A nanobody against an Alteromonadaceae regulator of ribonuclease activity B domain

The binder covers a largely acidic surface of this regulator of ribonuclease activity B domain-containing protein, spanning a helix, the edge of a sheet and a loop bearing a phenylalanine. All structures and binding effects here are predicted from computer models, not measured.

Target: MLGIDTFPEDDQTSQILAEMAESGIDLSQEMKIDFIGAFEFKETAEEAIKIVESLVISGRQFETVKLAKPEFGGGVELIASLTLVPTQEVITEIDDAFTTCIENLRGYSDGWGVELEM

Starting nanobody: QVQLQESGGGLVQAGGSLRLSCAASEHTASLYAMGWFRQAPGKEREFVAAIKLRRGDTYYADSVKGRFTISRDNAKRTQYLQMSSLKPEDTAVYYCAAESIGLRSGGLYPWPYWGQGTQVTVSS

Numbering runs sequentially along each chain, not by an antibody scheme. Residues belong to the binder unless identified as the target's.

The first design is Ser105Gly/Leu108Phe/Pro110Met, all in CDR3. Ser105 only grazes the target, Leu108 rests on target Glu71, and Pro110 on target Met118. Compared with the start, it produces equivalent predicted binding and is set aside. Phe108 and Met110 keep the same partners, so the extra bulk seems to add little.

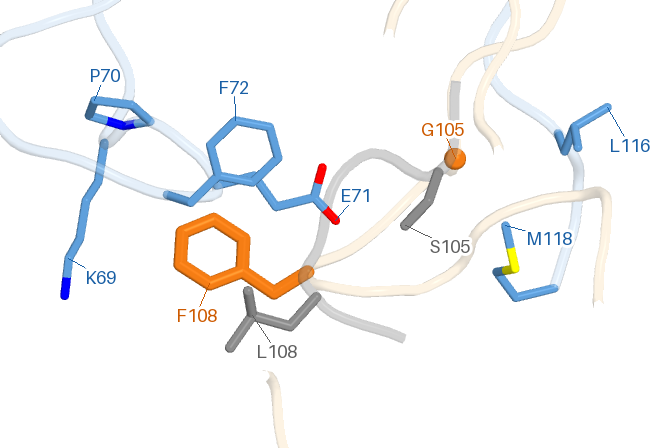
Leu108Phe and Ser105Gly near target Glu71, Phe72, Leu116 and Met118, with old side chains gray, new ones orange and target residues blue. Throughout, dashed lines are the polar contacts of just the one model drawn; only those that persist from model to model count as bonds in the text.

In Arg54Ile/Ser100Arg, CDR2 Arg54 starts out hydrogen-bonded to the backbone of target Ser109, while CDR3 Ser100 brushes target Glu19. Binding-wise, the variant is predicted to be impaired, and it is dropped. The model cannot place it reliably. Isoleucine cannot make that side-chain bond and arginine may crowd position 100, but either explanation is conjecture.

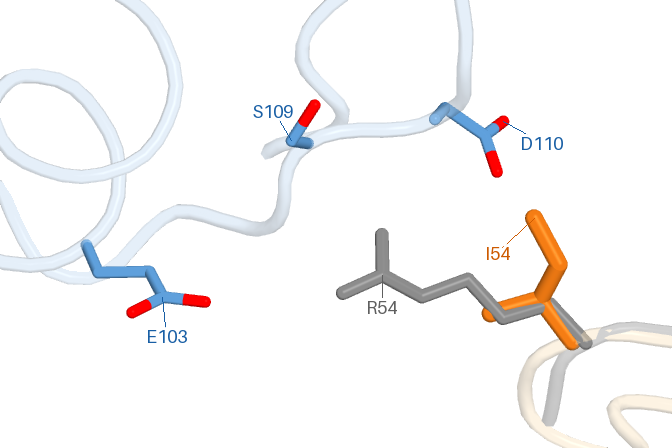
Arg54Ile beside target Glu103, Ser109 and Asp110.

Arg54Asn changes the same Ser109-bonding residue alone. In this binder, it does not appreciably alter predicted binding, so the start stays. Asn54 bonds to target Asp110 instead, suggesting that a neutral polar group can stand in for arginine.

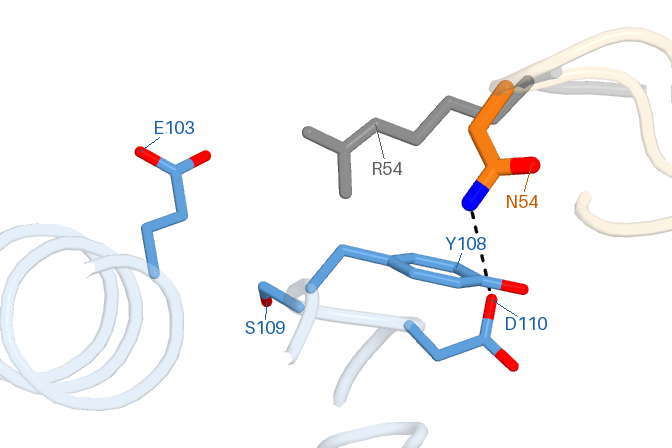
Arg54Asn beside target Tyr108, Ser109 and Asp110.

Tyr32His/Pro110Leu alters CDR1 Tyr32, which packs against and hydrogen-bonds to target Asp110, along with the proline on target Met118. The pair produces much tighter predicted binding and becomes the best design so far. His32 keeps both interactions, while Leu110 only skims target Leu116. The binder shifts: Ala29 meets target Gln12 and Gln15, Gly102 gains a backbone bond to target Trp112, and Arg104 loses its salt bridge to target Glu77. The smaller ring may allow better seating, though neither swap is isolated.

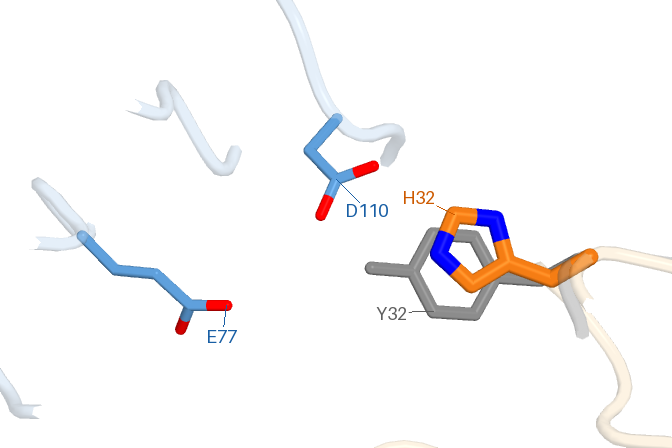
Tyr32His with target Glu77 and Asp110.

His32Tyr/Ser105Gly restores tyrosine where histidine meets target Asp110 and trims a serine lying loosely by target Glu115 and Leu116. Binding-wise, this variant is predicted to be severely impaired and is discarded. Tyr32 still bonds to Asp110, but the binder shifts again, losing Gly102's bond to target Trp112 and Ala29's packing. Since Ser105Gly appeared in a neutral design earlier, the ring at 32 is the likelier cause.

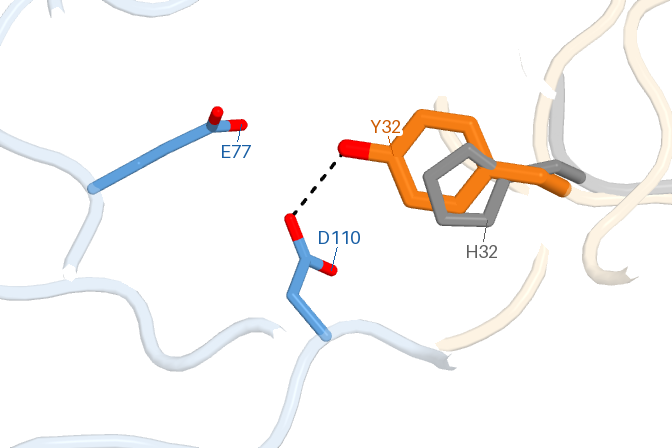
His32Tyr with target Glu77 and Asp110.

His32Ser/Arg54Lys/Leu110Ile replaces the histidine on target Asp110, an arginine now without a steady partner, and the leucine near target Leu116. In this binder, the combination reduces predicted binding and is not kept. Lys54 grazes target Ser109 and Ile110 reaches target Met118, but Ser32 holds no stable contact. Serine is probably too short to reach Asp110.

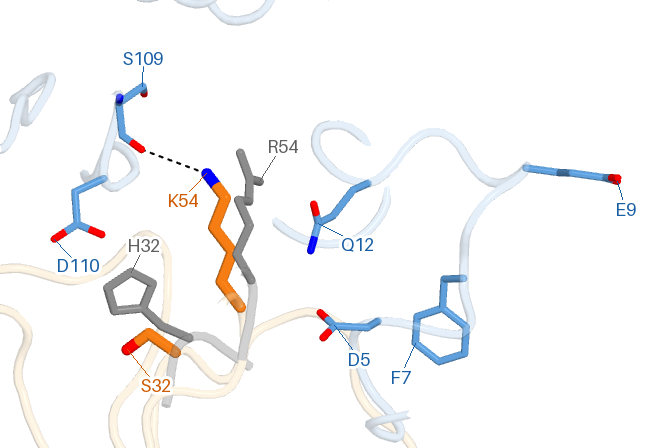
Arg54Lys and His32Ser near target Gln12, Ser109 and Asp110.

Glu99Tyr changes a CDR3 acid that sits close to the like charge of target Glu71. Compared with the best design so far, it produces far looser predicted binding, so Glu99 stays. Tyr99 packs on target Phe72 and removes the repulsion, so the contacts do not explain the loss. The ring may be too bulky here.

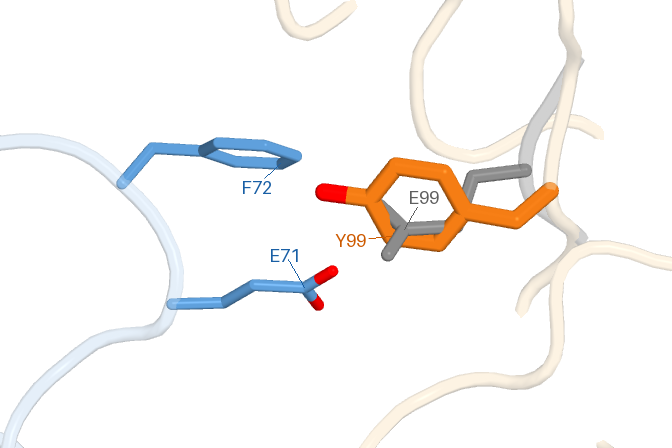
Glu99Tyr beside target Glu71 and Phe72.

Leu53Arg/Ile101Val pairs a CDR2 leucine lacking steady contact with a CDR3 isoleucine that lies against target Ile16 and Gly111. Binding-wise, the variant is computed to be impaired and is left behind. Arg53 scarcely reaches target Gln12, and Val101 keeps Ile16 but loses Gly111. The shorter side chain may underfill this spot, although Arg53 could also contribute.

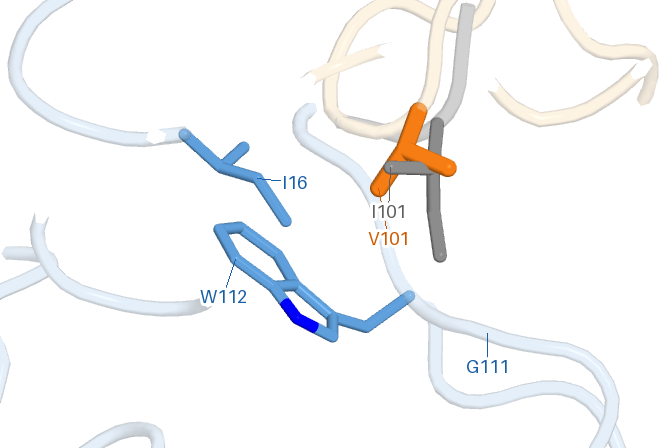
Ile101Val among target Ile16, Gly111 and Trp112.

Gly107His/Leu108His changes a CDR3 glycine whose backbone bonds to target Glu115, and the leucine on target Glu71. In this binder, the swaps reduce predicted binding and are not carried forward. His108 stays on Glu71, while His107 trades the Glu115 bond for packing and a hydrogen bond with target Lys66. The loop may need glycine's flexibility to present its backbone.

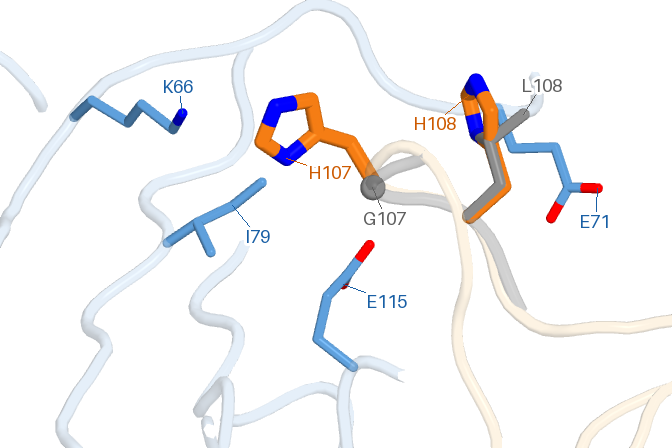
Gly107His and Leu108His near target Lys66, Glu71, Ile79 and Glu115.

Ala50Asp/Ser105Gly alters the CDR2 alanine against target Phe72 and the serine by target Glu115 and Leu116. It produces much looser predicted binding than the best design so far, which stands. No dependable pose emerges. Forcing a carboxylate against an aromatic ring is the likely problem, though Ser105Gly cannot be cleared.

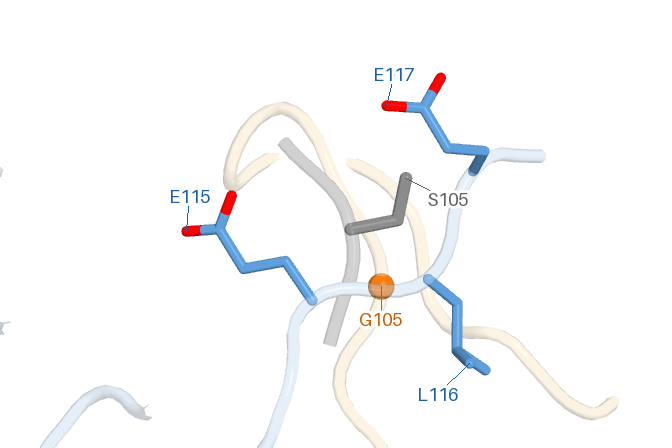
Ser105Gly near target Glu115, Leu116 and Glu117.

Arg54Ser/Arg104Lys/Gly107Lys changes the unpartnered Arg54, the glycine bonded to target Glu115, and CDR3 Arg104. That arginine forms salt bridges with target Asp34 and Glu115, packs on target Ile36 and Gly113, and pairs its backbone with target Val114 and Leu116. Binding-wise, the variant is predicted to be greatly impaired and is dropped. Its placement is uncertain. Lysine may be unable to span both acids as arginine does, and losing Gly107 could compound that.

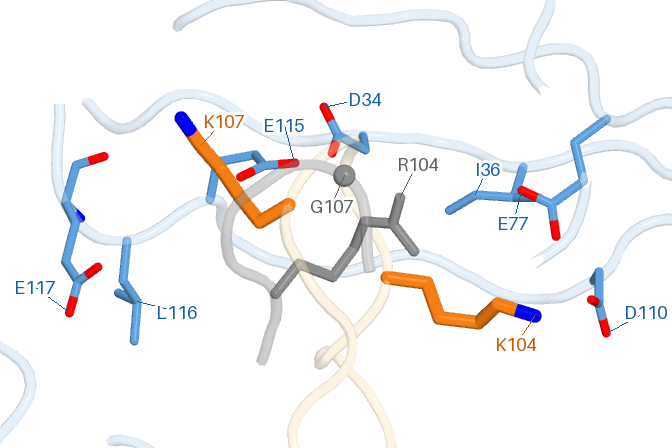
Arg104Lys and Gly107Lys, with the variant laid onto the earlier design's pose, near target Asp34, Ile36 and Glu115.

Leu108Trp/Tyr109Phe changes the leucine on target Glu71 and a CDR3 tyrosine that hydrogen-bonds to the backbone of target Asp110 and Trp112. In this binder, the pair leaves predicted binding about the same and is not adopted. Trp108 remains on Glu71, while Phe109 packs on target Ile36, Gly111 and Trp112. That packing may compensate for the lost bonds.

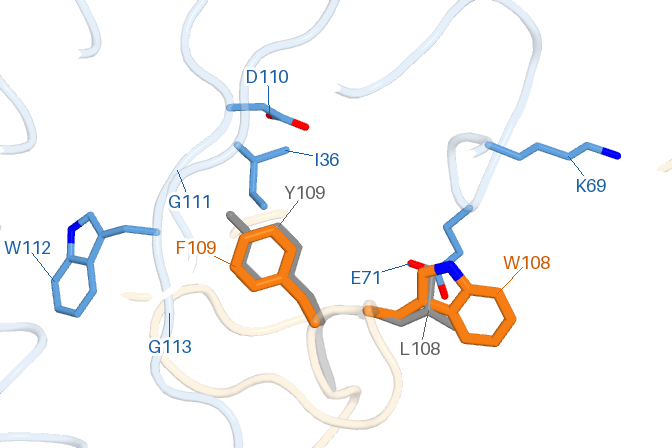
Tyr109Phe and Leu108Trp near target Ile36, Glu71, Gly111 and Trp112.

Tyr109Phe alone removes the same backbone-bonding hydroxyl while retaining Leu108. It produces tighter predicted binding and becomes the best design so far. Phe109 makes the same three packing contacts, and His32 gains a bond to the backbone of target Asp110. This patch seems to prefer a nonpolar ring, and Trp108 apparently cancelled the benefit in the previous design.

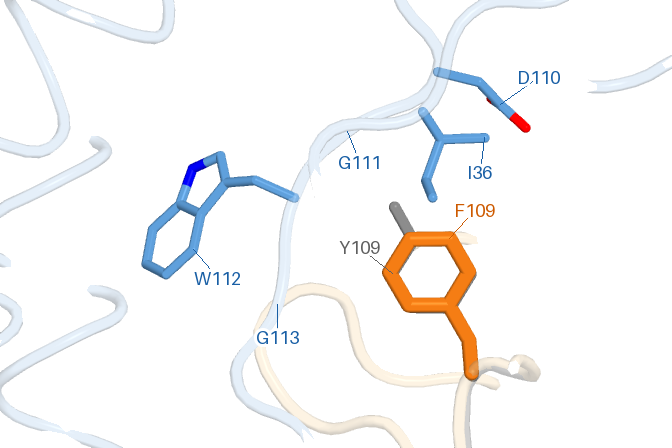
Tyr109Phe among target Ile36, Asp110, Gly111, Trp112 and Gly113.

Ala29Asp/Arg54Lys/Glu99Gln touches all three CDRs. Ala29 packs on target Gln15 and bonds through its backbone to target Gln12 and Glu19, Arg54 brushes Gln12, and Glu99 faces target Glu71. Binding-wise, the variant is predicted to be improved, and all three swaps carry forward. Asp29 keeps only the Gln12 bond, Lys54 bonds to the backbone of target Ser109, and Gln99 hydrogen-bonds to Glu71. Turning repulsion into a bond without tyrosine's bulk is a plausible reason, but no single swap can be credited.

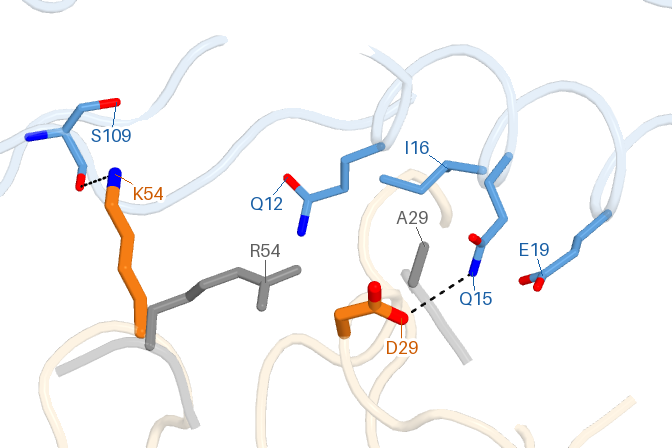
Ala29Asp and Arg54Lys near target Gln12, Gln15, Glu19 and Ser109.

Ser30Arg replaces a CDR1 serine hydrogen-bonded to target Glu19. In this binder, it does not noticeably alter predicted binding, so serine stays. Arg30 forms a salt bridge with Glu19 and packs on target Gln15 and Ile16, but Glu26 now lies near Glu19, and that repulsion may offset the gain.

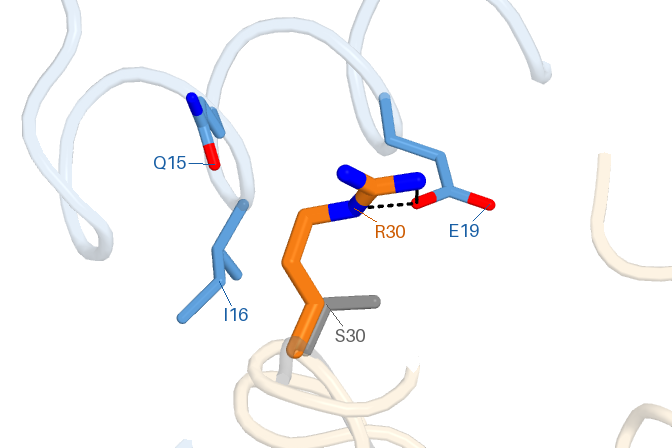
Ser30Arg beside target Gln15, Ile16 and Glu19.

The best design overall is Ala29Asp/Tyr32His/Arg54Lys/Glu99Gln/Tyr109Phe/Pro110Leu. It is predicted to bind far better than the start, with a confidently modelled interface.

Its sequence: QVQLQESGGGLVQAGGSLRLSCAASEHTDSLHAMGWFRQAPGKEREFVAAIKLKRGDTYYADSVKGRFTISRDNAKRTQYLQMSSLKPEDTAVYYCAAQSIGLRSGGLFLWPYWGQGTQVTVSS

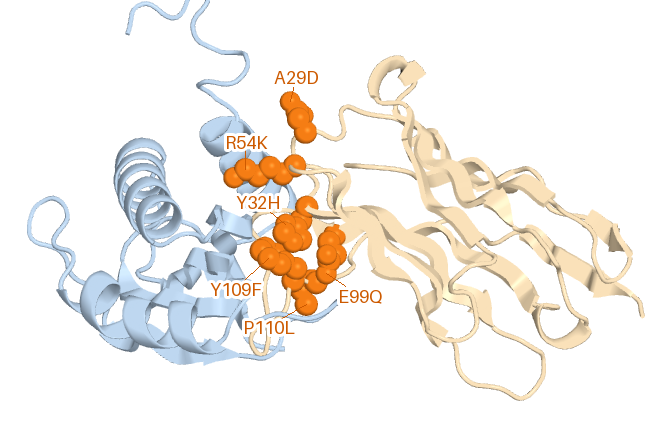
The final complex, with the target pale blue, the binder pale orange and side chains that differ from the start as orange spheres.

The predictions favor a CDR3 that pairs with the target's strand from Trp112 to Leu116 through the backbones of Gly102 and Arg104. Arginine at 104 bridges target Asp34 and Glu115, with glycine at 107 also bonding to Glu115. Nonpolar side chains suit the neighboring patches: Phe109 on target Ile36 and Trp112, Ile101 on target Ile16, and Leu103 on target Met20. Target Phe72 is enclosed by Phe47, Tyr59, Trp111 and the small Ala50. The favored polar partners are His32 and Lys52 at target Asp110, a neutral Gln99 at target Glu71, and a hydrogen-bond donor at 54.

The predictions argue against tyrosine at 99 and, less directly because other swaps came along, against tyrosine or serine at 32, an acid at 50, a shorter residue at 101, lysine at 104 and a large side chain at 107. Larger residues at 30 and 108 bring no predicted gain.